User: The target is bacterial large ribosomal subunit protein bL17.

Target sequence: MRHRVPGHHLNRAADQKKALMRALSTELLRHDEIETTLAKAKAVQAVAERLITKGKHGSGVGDYKALYEKAKNGDVEAAKNVARVVHLRRQVSAFVYDKDVVKRVFDEIAPRYKERQGGYTRIIKIGPRRGDNTEMALIQLV

Starting minibinder: MSEKLVSLVKSFFKEIDKYVDVDEFFEAFDSSEVEDGMSPLEDFQIAAEKLIDQFDDEETKKKLKELLKELIKAFKEEENQ

In silico complex, binder last:
Amino acid sequence: MRHRVPGHHLNRAADQKKALMRALSTELLRHDEIETTLAKAKAVQAVAERLITKGKHGSGVGDYKALYEKAKNGDVEAAKNVARVVHLRRQVSAFVYDKDVVKRVFDEIAPRYKERQGGYTRIIKIGPRRGDNTEMALIQLV
Amino acid sequence: MSEKLVSLVKSFFKEIDKYVDVDEFFEAFDSSEVEDGMSPLEDFQIAAEKLIDQFDDEETKKKLKELLKELIKAFKEEENQ
């Protein structure tokens, strides 16, 4: 008779990749720039740009502090828009655990790209690192 | 826009505002539990109930949960028009 196959072992590689993408995207959104391997920069670029897009959808709804004040005065449409901003904020928070970085996405980063449709990051190849010749890159918010 | 819906919105947000400022309000929703395909209204109801559960006064919690329930119901009815 066999014991149950351990289920948690089946997810280890995916968990490690998800944790890496969370760490890199959080640091990129915190500092506007990080240095990493070229492979990691390419992977985190898609993640970071999706998070910025969610922040932009929040900014497109309106200034969330103004919406909150209008809702306190009975503005029904503002109240609906508060709910939409909350939902977008929670979608970002589902990946970025640092509350200060989530706030930065909505307050600083997304407004920066109000008029831009995609391409919020760029990758600059900086050549192989010493020792193992791994291709290194800089990824930046543009 | 009905007088009842305006009154519900005002009552809910004014009562919440006694316990949190705007920054605390939005930061309270920074959690990792959003299911794929969940509507903004469904997600807001879940998240707002969790915020309300953190309050100390049981009568306030009951009042806010009833207001929230009625508010979400009214929003859903308006979506269907």

Expert: All structures and outcomes here are computed predictions, not binding measurements.

User: What happens with binder mutations Phe13 to Tyr and Lys14 to Asp?

Expert: The variant scores level with the start, which remains the working design. In helix 1, Tyr13 keeps contact with the target's Tyr68, Ala71, Lys72 and Val82, but not Ala79. Asp14 only grazes target Lys72, which Lys14 lies against. Keeping an aromatic ring at 13 may be enough.

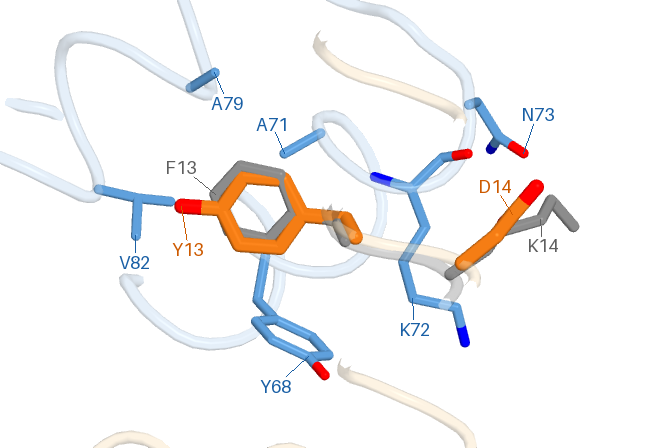
Phe13 to Tyr and Lys14 to Asp near target Tyr68, Lys72 and Val82, with old side chains gray, new ones orange and target residues blue. Only one of the repeated predictions is pictured each time, with dashes for its possible hydrogen bonds; the text goes by what most predictions agree on, which may be fewer bonds.

User: And Phe25 to Leu with Met38 to Tyr?

Expert: That is a predicted loss. In helix 2, Phe25 touches the target's Tyr68 and Val82, while the smaller leucine reaches only Tyr68. Loop position 38 hardly meets target His87 either way. Poorer hydrophobic filling is a plausible cause, though neither mutation is isolated.

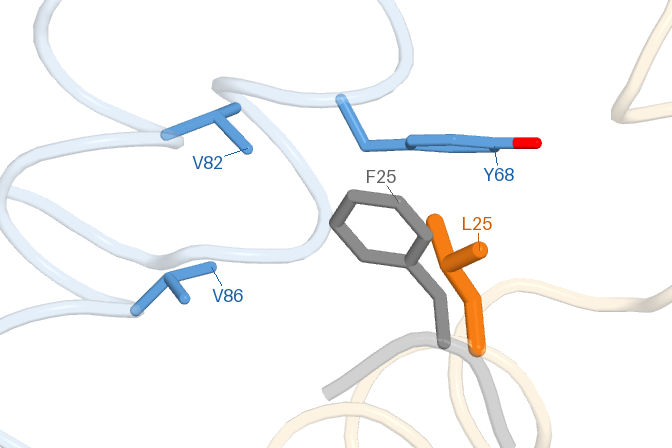
Phe25 to Leu beside target Tyr68, Val82 and Val86.

User: What about Phe29 to Leu and Ser39 to Thr?

Expert: The prediction is essentially unchanged. Leu29 in helix 2 still touches target Val86, and trades the ring's contact with target Arg90 for a backbone hydrogen bond. Loop residue 39 stays marginal to target His87.

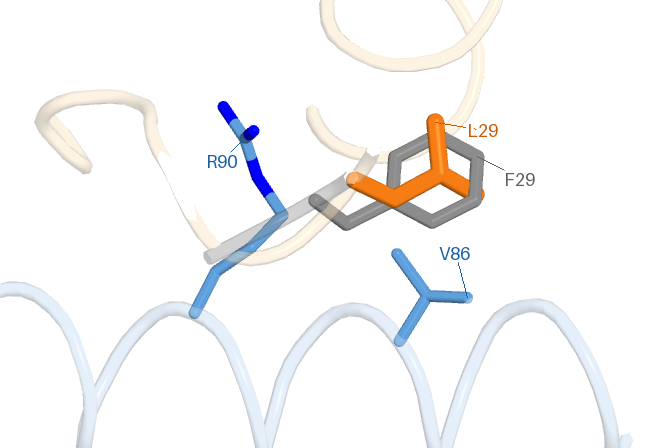
Phe29 to Leu with target Val86 and Arg90.

User: How do Asp30 to Trp and Ser32 to Met fare?

Expert: They score below the working design. Trp30 in helix 2 replaces a salt bridge to target Arg89 with packing against that residue and target Tyr64. In the loop, Met32 adds a backbone hydrogen bond to target Arg90. Binder Phe26 and Phe44 lose target Val85 and Val86, respectively, so the added bulk may disturb nearby packing.

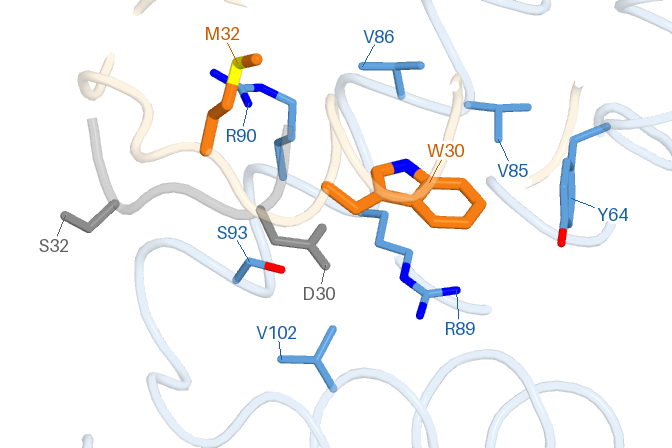
Asp30 to Trp and Ser32 to Met near target Tyr64, Arg89 and Arg90.

User: Ser32 to Ala with Glu78 to His?

Expert: There is no clear gain or loss. Ala32, like serine, just brushes target Ala94. In helix 4, His78 gives up a salt bridge to target Lys80 but also removes a like charge near target Glu77, effects that may cancel.

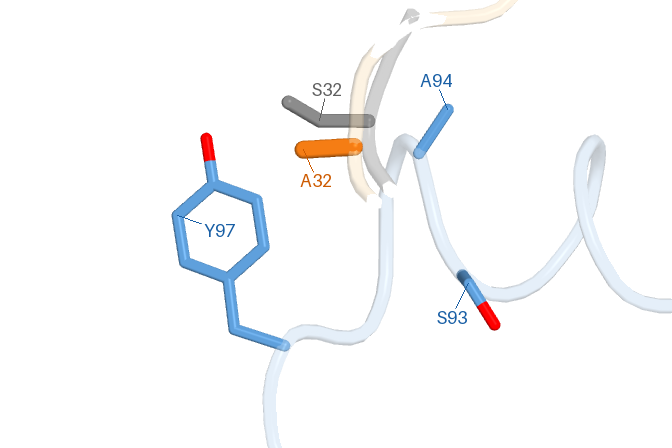
Ser32 to Ala near target Ser93, Ala94 and Tyr97.

User: What do Asp30 to Asn and Pro40 to Val do?

Expert: They bring a predicted gain, and both enter the working design. Asn30 exchanges the salt bridge to target Arg89 for a hydrogen bond, makes a backbone hydrogen bond to target Ser93, and meets the target's Lys99, Val102 and Lys103. In helix 3, Val40 keeps proline's contacts with target Arg84 and His87 and adds Ala83. Binder Phe25 also reaches target Val86. The fit seems closer, but either mutation could be responsible.

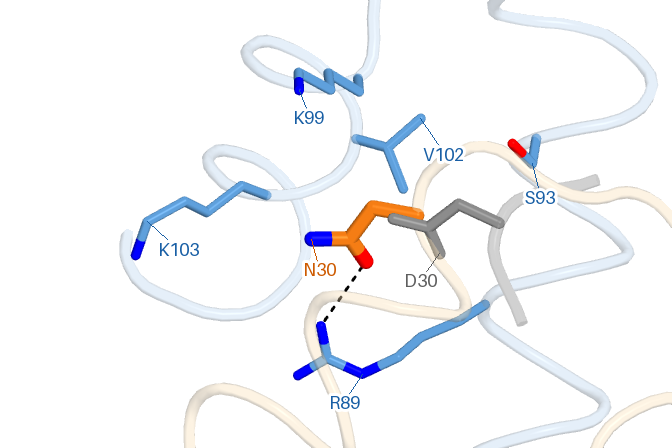
Asp30 to Asn among target Arg89, Ser93, Lys99, Val102 and Lys103.

User: And Phe13 to Met with Val22 to Ile?

Expert: This variant scores below the working design. Met13 loses the ring's contacts with target Ala79 and Val82, while Ile22 in helix 2 keeps valine's with target Lys65 and Tyr68. Since the tolerated Tyr13 also loses Ala79, reaching Val82 may matter more, although Ile22 could contribute.

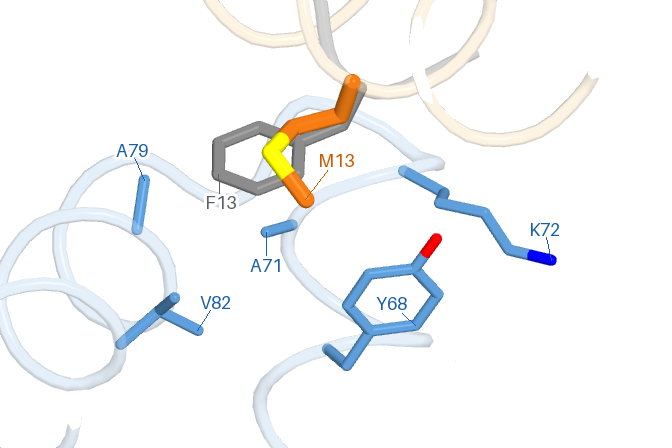
Phe13 to Met with target Tyr68, Lys72, Ala79 and Val82.

User: What about Glu27 to Asp and Glu33 to Pro?

Expert: The pair scores above the working design and is carried forward. Asp27 in helix 2 preserves the salt bridge to target Lys103. Pro33 in the loop keeps a backbone hydrogen bond to target Arg90 and contact with target Ala94, and binder Ser32 gains its own backbone hydrogen bond to that arginine. Proline restricts the backbone and may steady this loop, though its effect is not separated from that of Asp27.

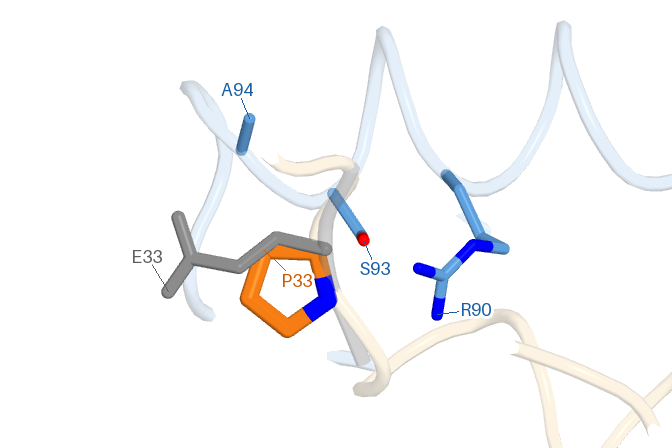
Glu33 to Pro beside target Arg90, Ser93 and Ala94.

User: Glu35 to Asp with Ala47 to Gln?

Expert: The predicted loss is large. Loop residue 35 still only skims target Arg90, and residue 47 in helix 3 still rests against it. Elsewhere, binder Phe25 loses target Val86 and binder Asn30 loses target Lys103. Glutamine may crowd a space suited to alanine, but the mutated residues' contacts do not explain the drop.

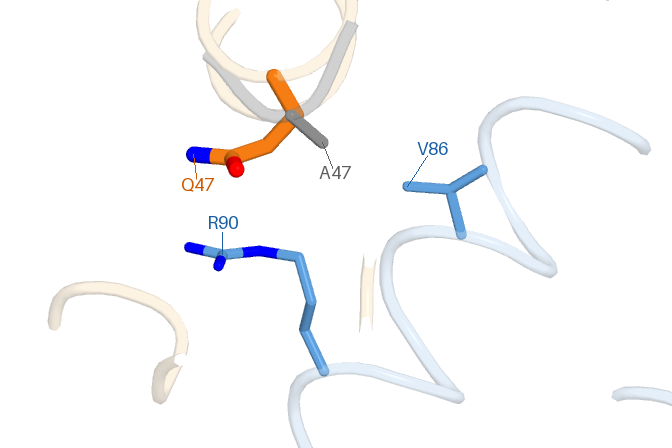
Ala47 to Gln near target Val86 and Arg90.

User: How about Phe44 to Leu and Glu78 to Leu?

Expert: The variant scores about the same and is not kept. Leu44 in helix 3 retains target Ala83 but loses Val86, and Leu78 drops the salt bridge to target Lys80. As with His78, that bridge looks dispensable.

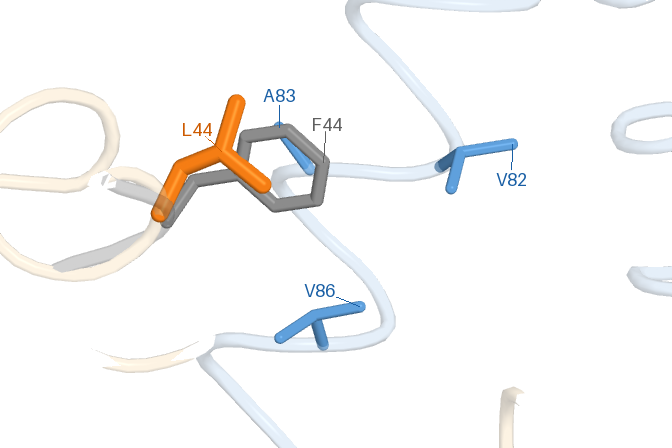
Phe44 to Leu with target Val82, Ala83 and Val86.

User: What comes of Phe25 to Tyr and Pro33 to Asp?

Expert: They score far below the working design. Tyr25 holds target Tyr68 and Val82 but loses Val86. Asp33 forms a salt bridge to target Arg90 in place of proline's contacts, and binder Ser32 stops hydrogen bonding to that arginine. A hydroxyl in a hydrophobic patch, a looser loop, or both could be the cause.

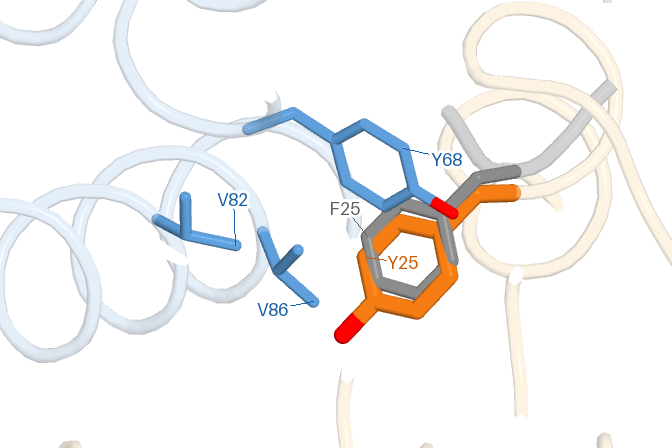
Phe25 to Tyr beside target Tyr68, Val82 and Val86.

User: And Phe25 to Asn with Asp43 to Glu?

Expert: A large predicted loss follows. Asn25 hydrogen bonds to the target's Tyr64 and Tyr68 but leaves Val82 and Val86, and binder Phe26 loses target Tyr68 and Val82. Glu43 in helix 3 keeps aspartate's interactions with target His87 and Arg90. Polar bonds seem a poor substitute for the ring's packing, though the longer Glu43 may also matter.

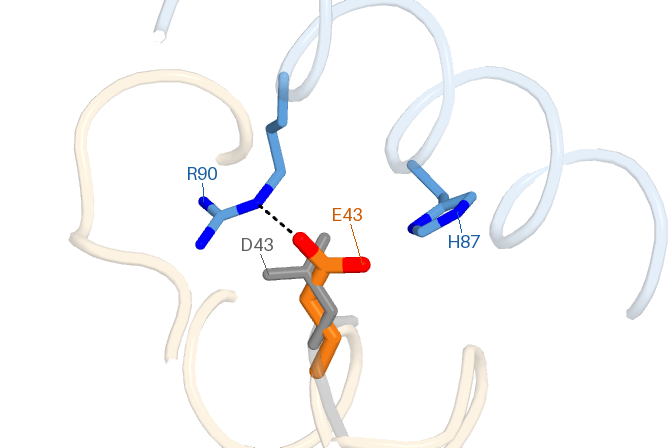
Asp43 to Glu with target His87 and Arg90.

User: Lys10 to Tyr and Phe75 to Tyr?

Expert: The result is roughly a tie, so the working design stays. Tyr10 in helix 1 touches target Asn73, as lysine does. Tyr75 in helix 4 remains against target Lys80 and adds hydrogen bonds to the target backbone at Val76 and Lys80, while binder Glu78 loses its salt bridge. The extra bonds bring no evident net benefit.

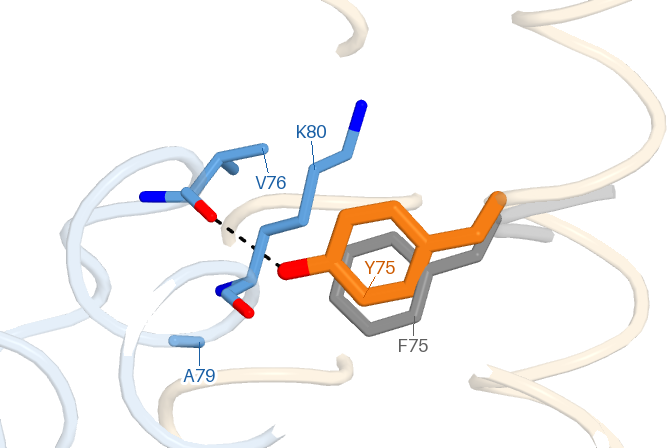
Phe75 to Tyr near target Val76, Ala79 and Lys80.

User: What about Val6 to Leu and Phe26 to Leu?

Expert: This variant falls far below the working design. Phe26 in helix 2 spans the target's Tyr64, Tyr68, Val82, Val85, Val86 and Arg89, whereas leucine keeps only Tyr64 and Arg89. Residue 6 in helix 1 meets target Gly74 either way, so the lost cover over the valines is the likelier cause.

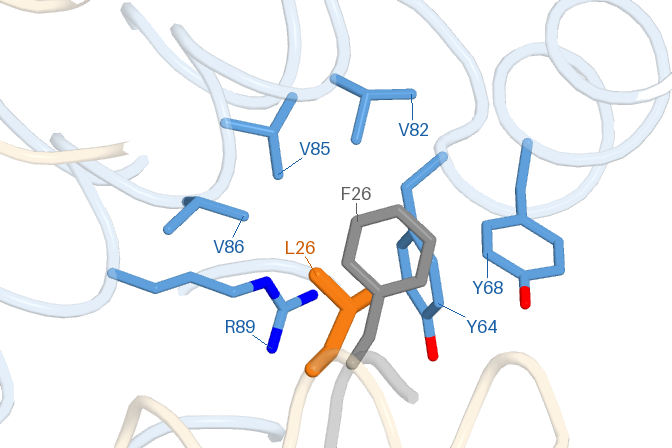
Phe26 to Leu among target Tyr64, Tyr68, Val82, Val85, Val86 and Arg89.

User: How do Lys10 to Gln and Lys14 to Glu compare?

Expert: They score on a par with the working design and are not adopted. Gln10 maintains contact with target Asn73. Glu14 largely loses contact with target Lys72 despite their opposite charges, echoing Asp14.

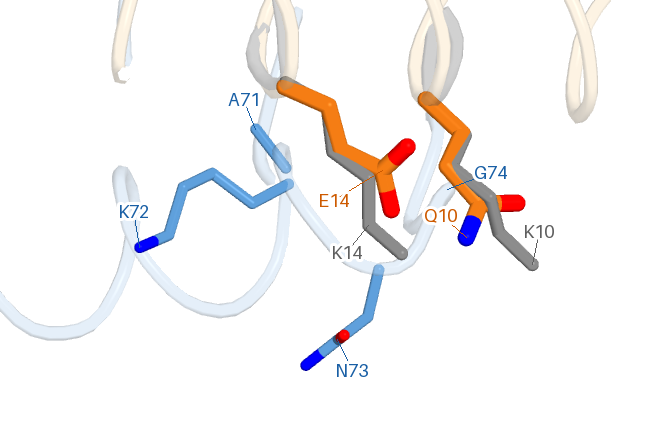
Lys10 to Gln and Lys14 to Glu near target Lys72 and Asn73.

User: And Lys10 to Asp with Pro33 to Leu?

Expert: That gives a large predicted loss. The binder shifts on the target, with Asp10 leaving target Asn73 for a salt bridge to target Arg90. Leu33 has no stable contact, where proline meets target Arg90 and Ala94. The new charge or the altered loop might favor this displacement.

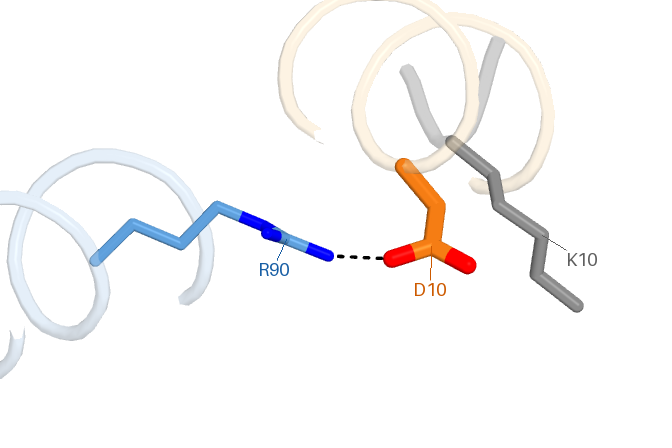
Lys10 to Asp with target Arg90, the old binder overlaid on the new pose.

User: What happens with Pro33 to Asp and Asp43 to Thr?

Expert: The pair scores far below the working design. Thr43 keeps the hydrogen bond to target His87 but loses the salt bridge to target Arg90. Asp33 again forms one, while binder Ser32 again loses its hydrogen bonds to that arginine. Every variant replacing Pro33 drops sharply, suggesting that loop shape matters, but each carries another mutation.

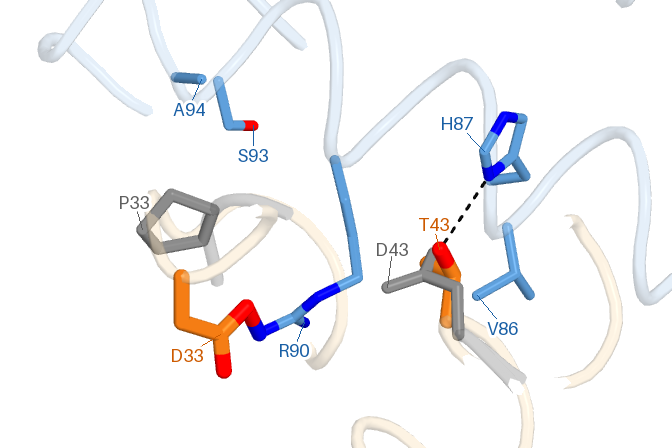
Asp43 to Thr and Pro33 to Asp near target His87, Arg90 and Ala94.

User: Which design is best overall?

Expert: The one carrying Glu27 to Asp, Asp30 to Asn, Glu33 to Pro and Pro40 to Val. It scores far above the start, and its interface is predicted with confidence.

Final sequence: MSEKLVSLVKSFFKEIDKYVDVDEFFDAFNSSPVEDGMSVLEDFQIAAEKLIDQFDDEETKKKLKELLKELIKAFKEEENQ

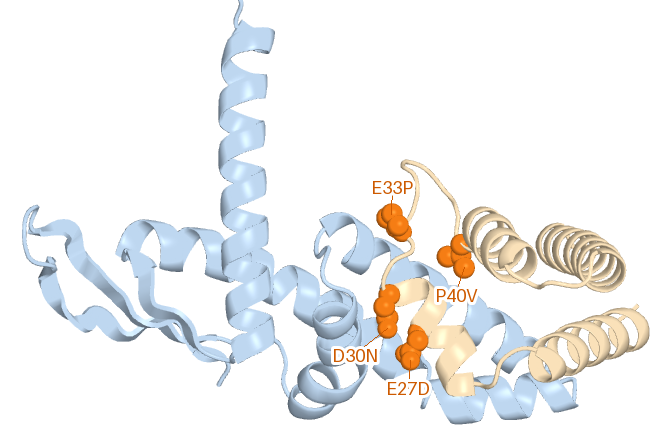
The final complex, with the target pale blue, the binder pale orange and side chains that differ from the start as orange spheres.

User: What does this target want from a binder?

Expert: Because the mutations come in pairs, single-position preferences are inferences. The predictions favor aromatic rings over the target's hydrophobic patch around Tyr68, Val82 and Val86: phenylalanine at binder positions 25 and 26, and phenylalanine or tyrosine at 13. Around target His87 and Arg90, they favor binder Pro33 in a hydrogen-bonded loop, Asp43 for its salt bridge and a small residue at 47. Neutral, polar Asn30 is favored together with hydrophobic Val40, and acidic Asp27 together with Pro33. Binder positions 14, 29, 44, 75 and 78 tolerate the substitutions tried.

The predictions disfavor smaller or more polar residues at 25, leucine at 26, methionine at 13, added bulk at 30 and 32 or at 47, and giving up the loop proline, even for a new salt bridge.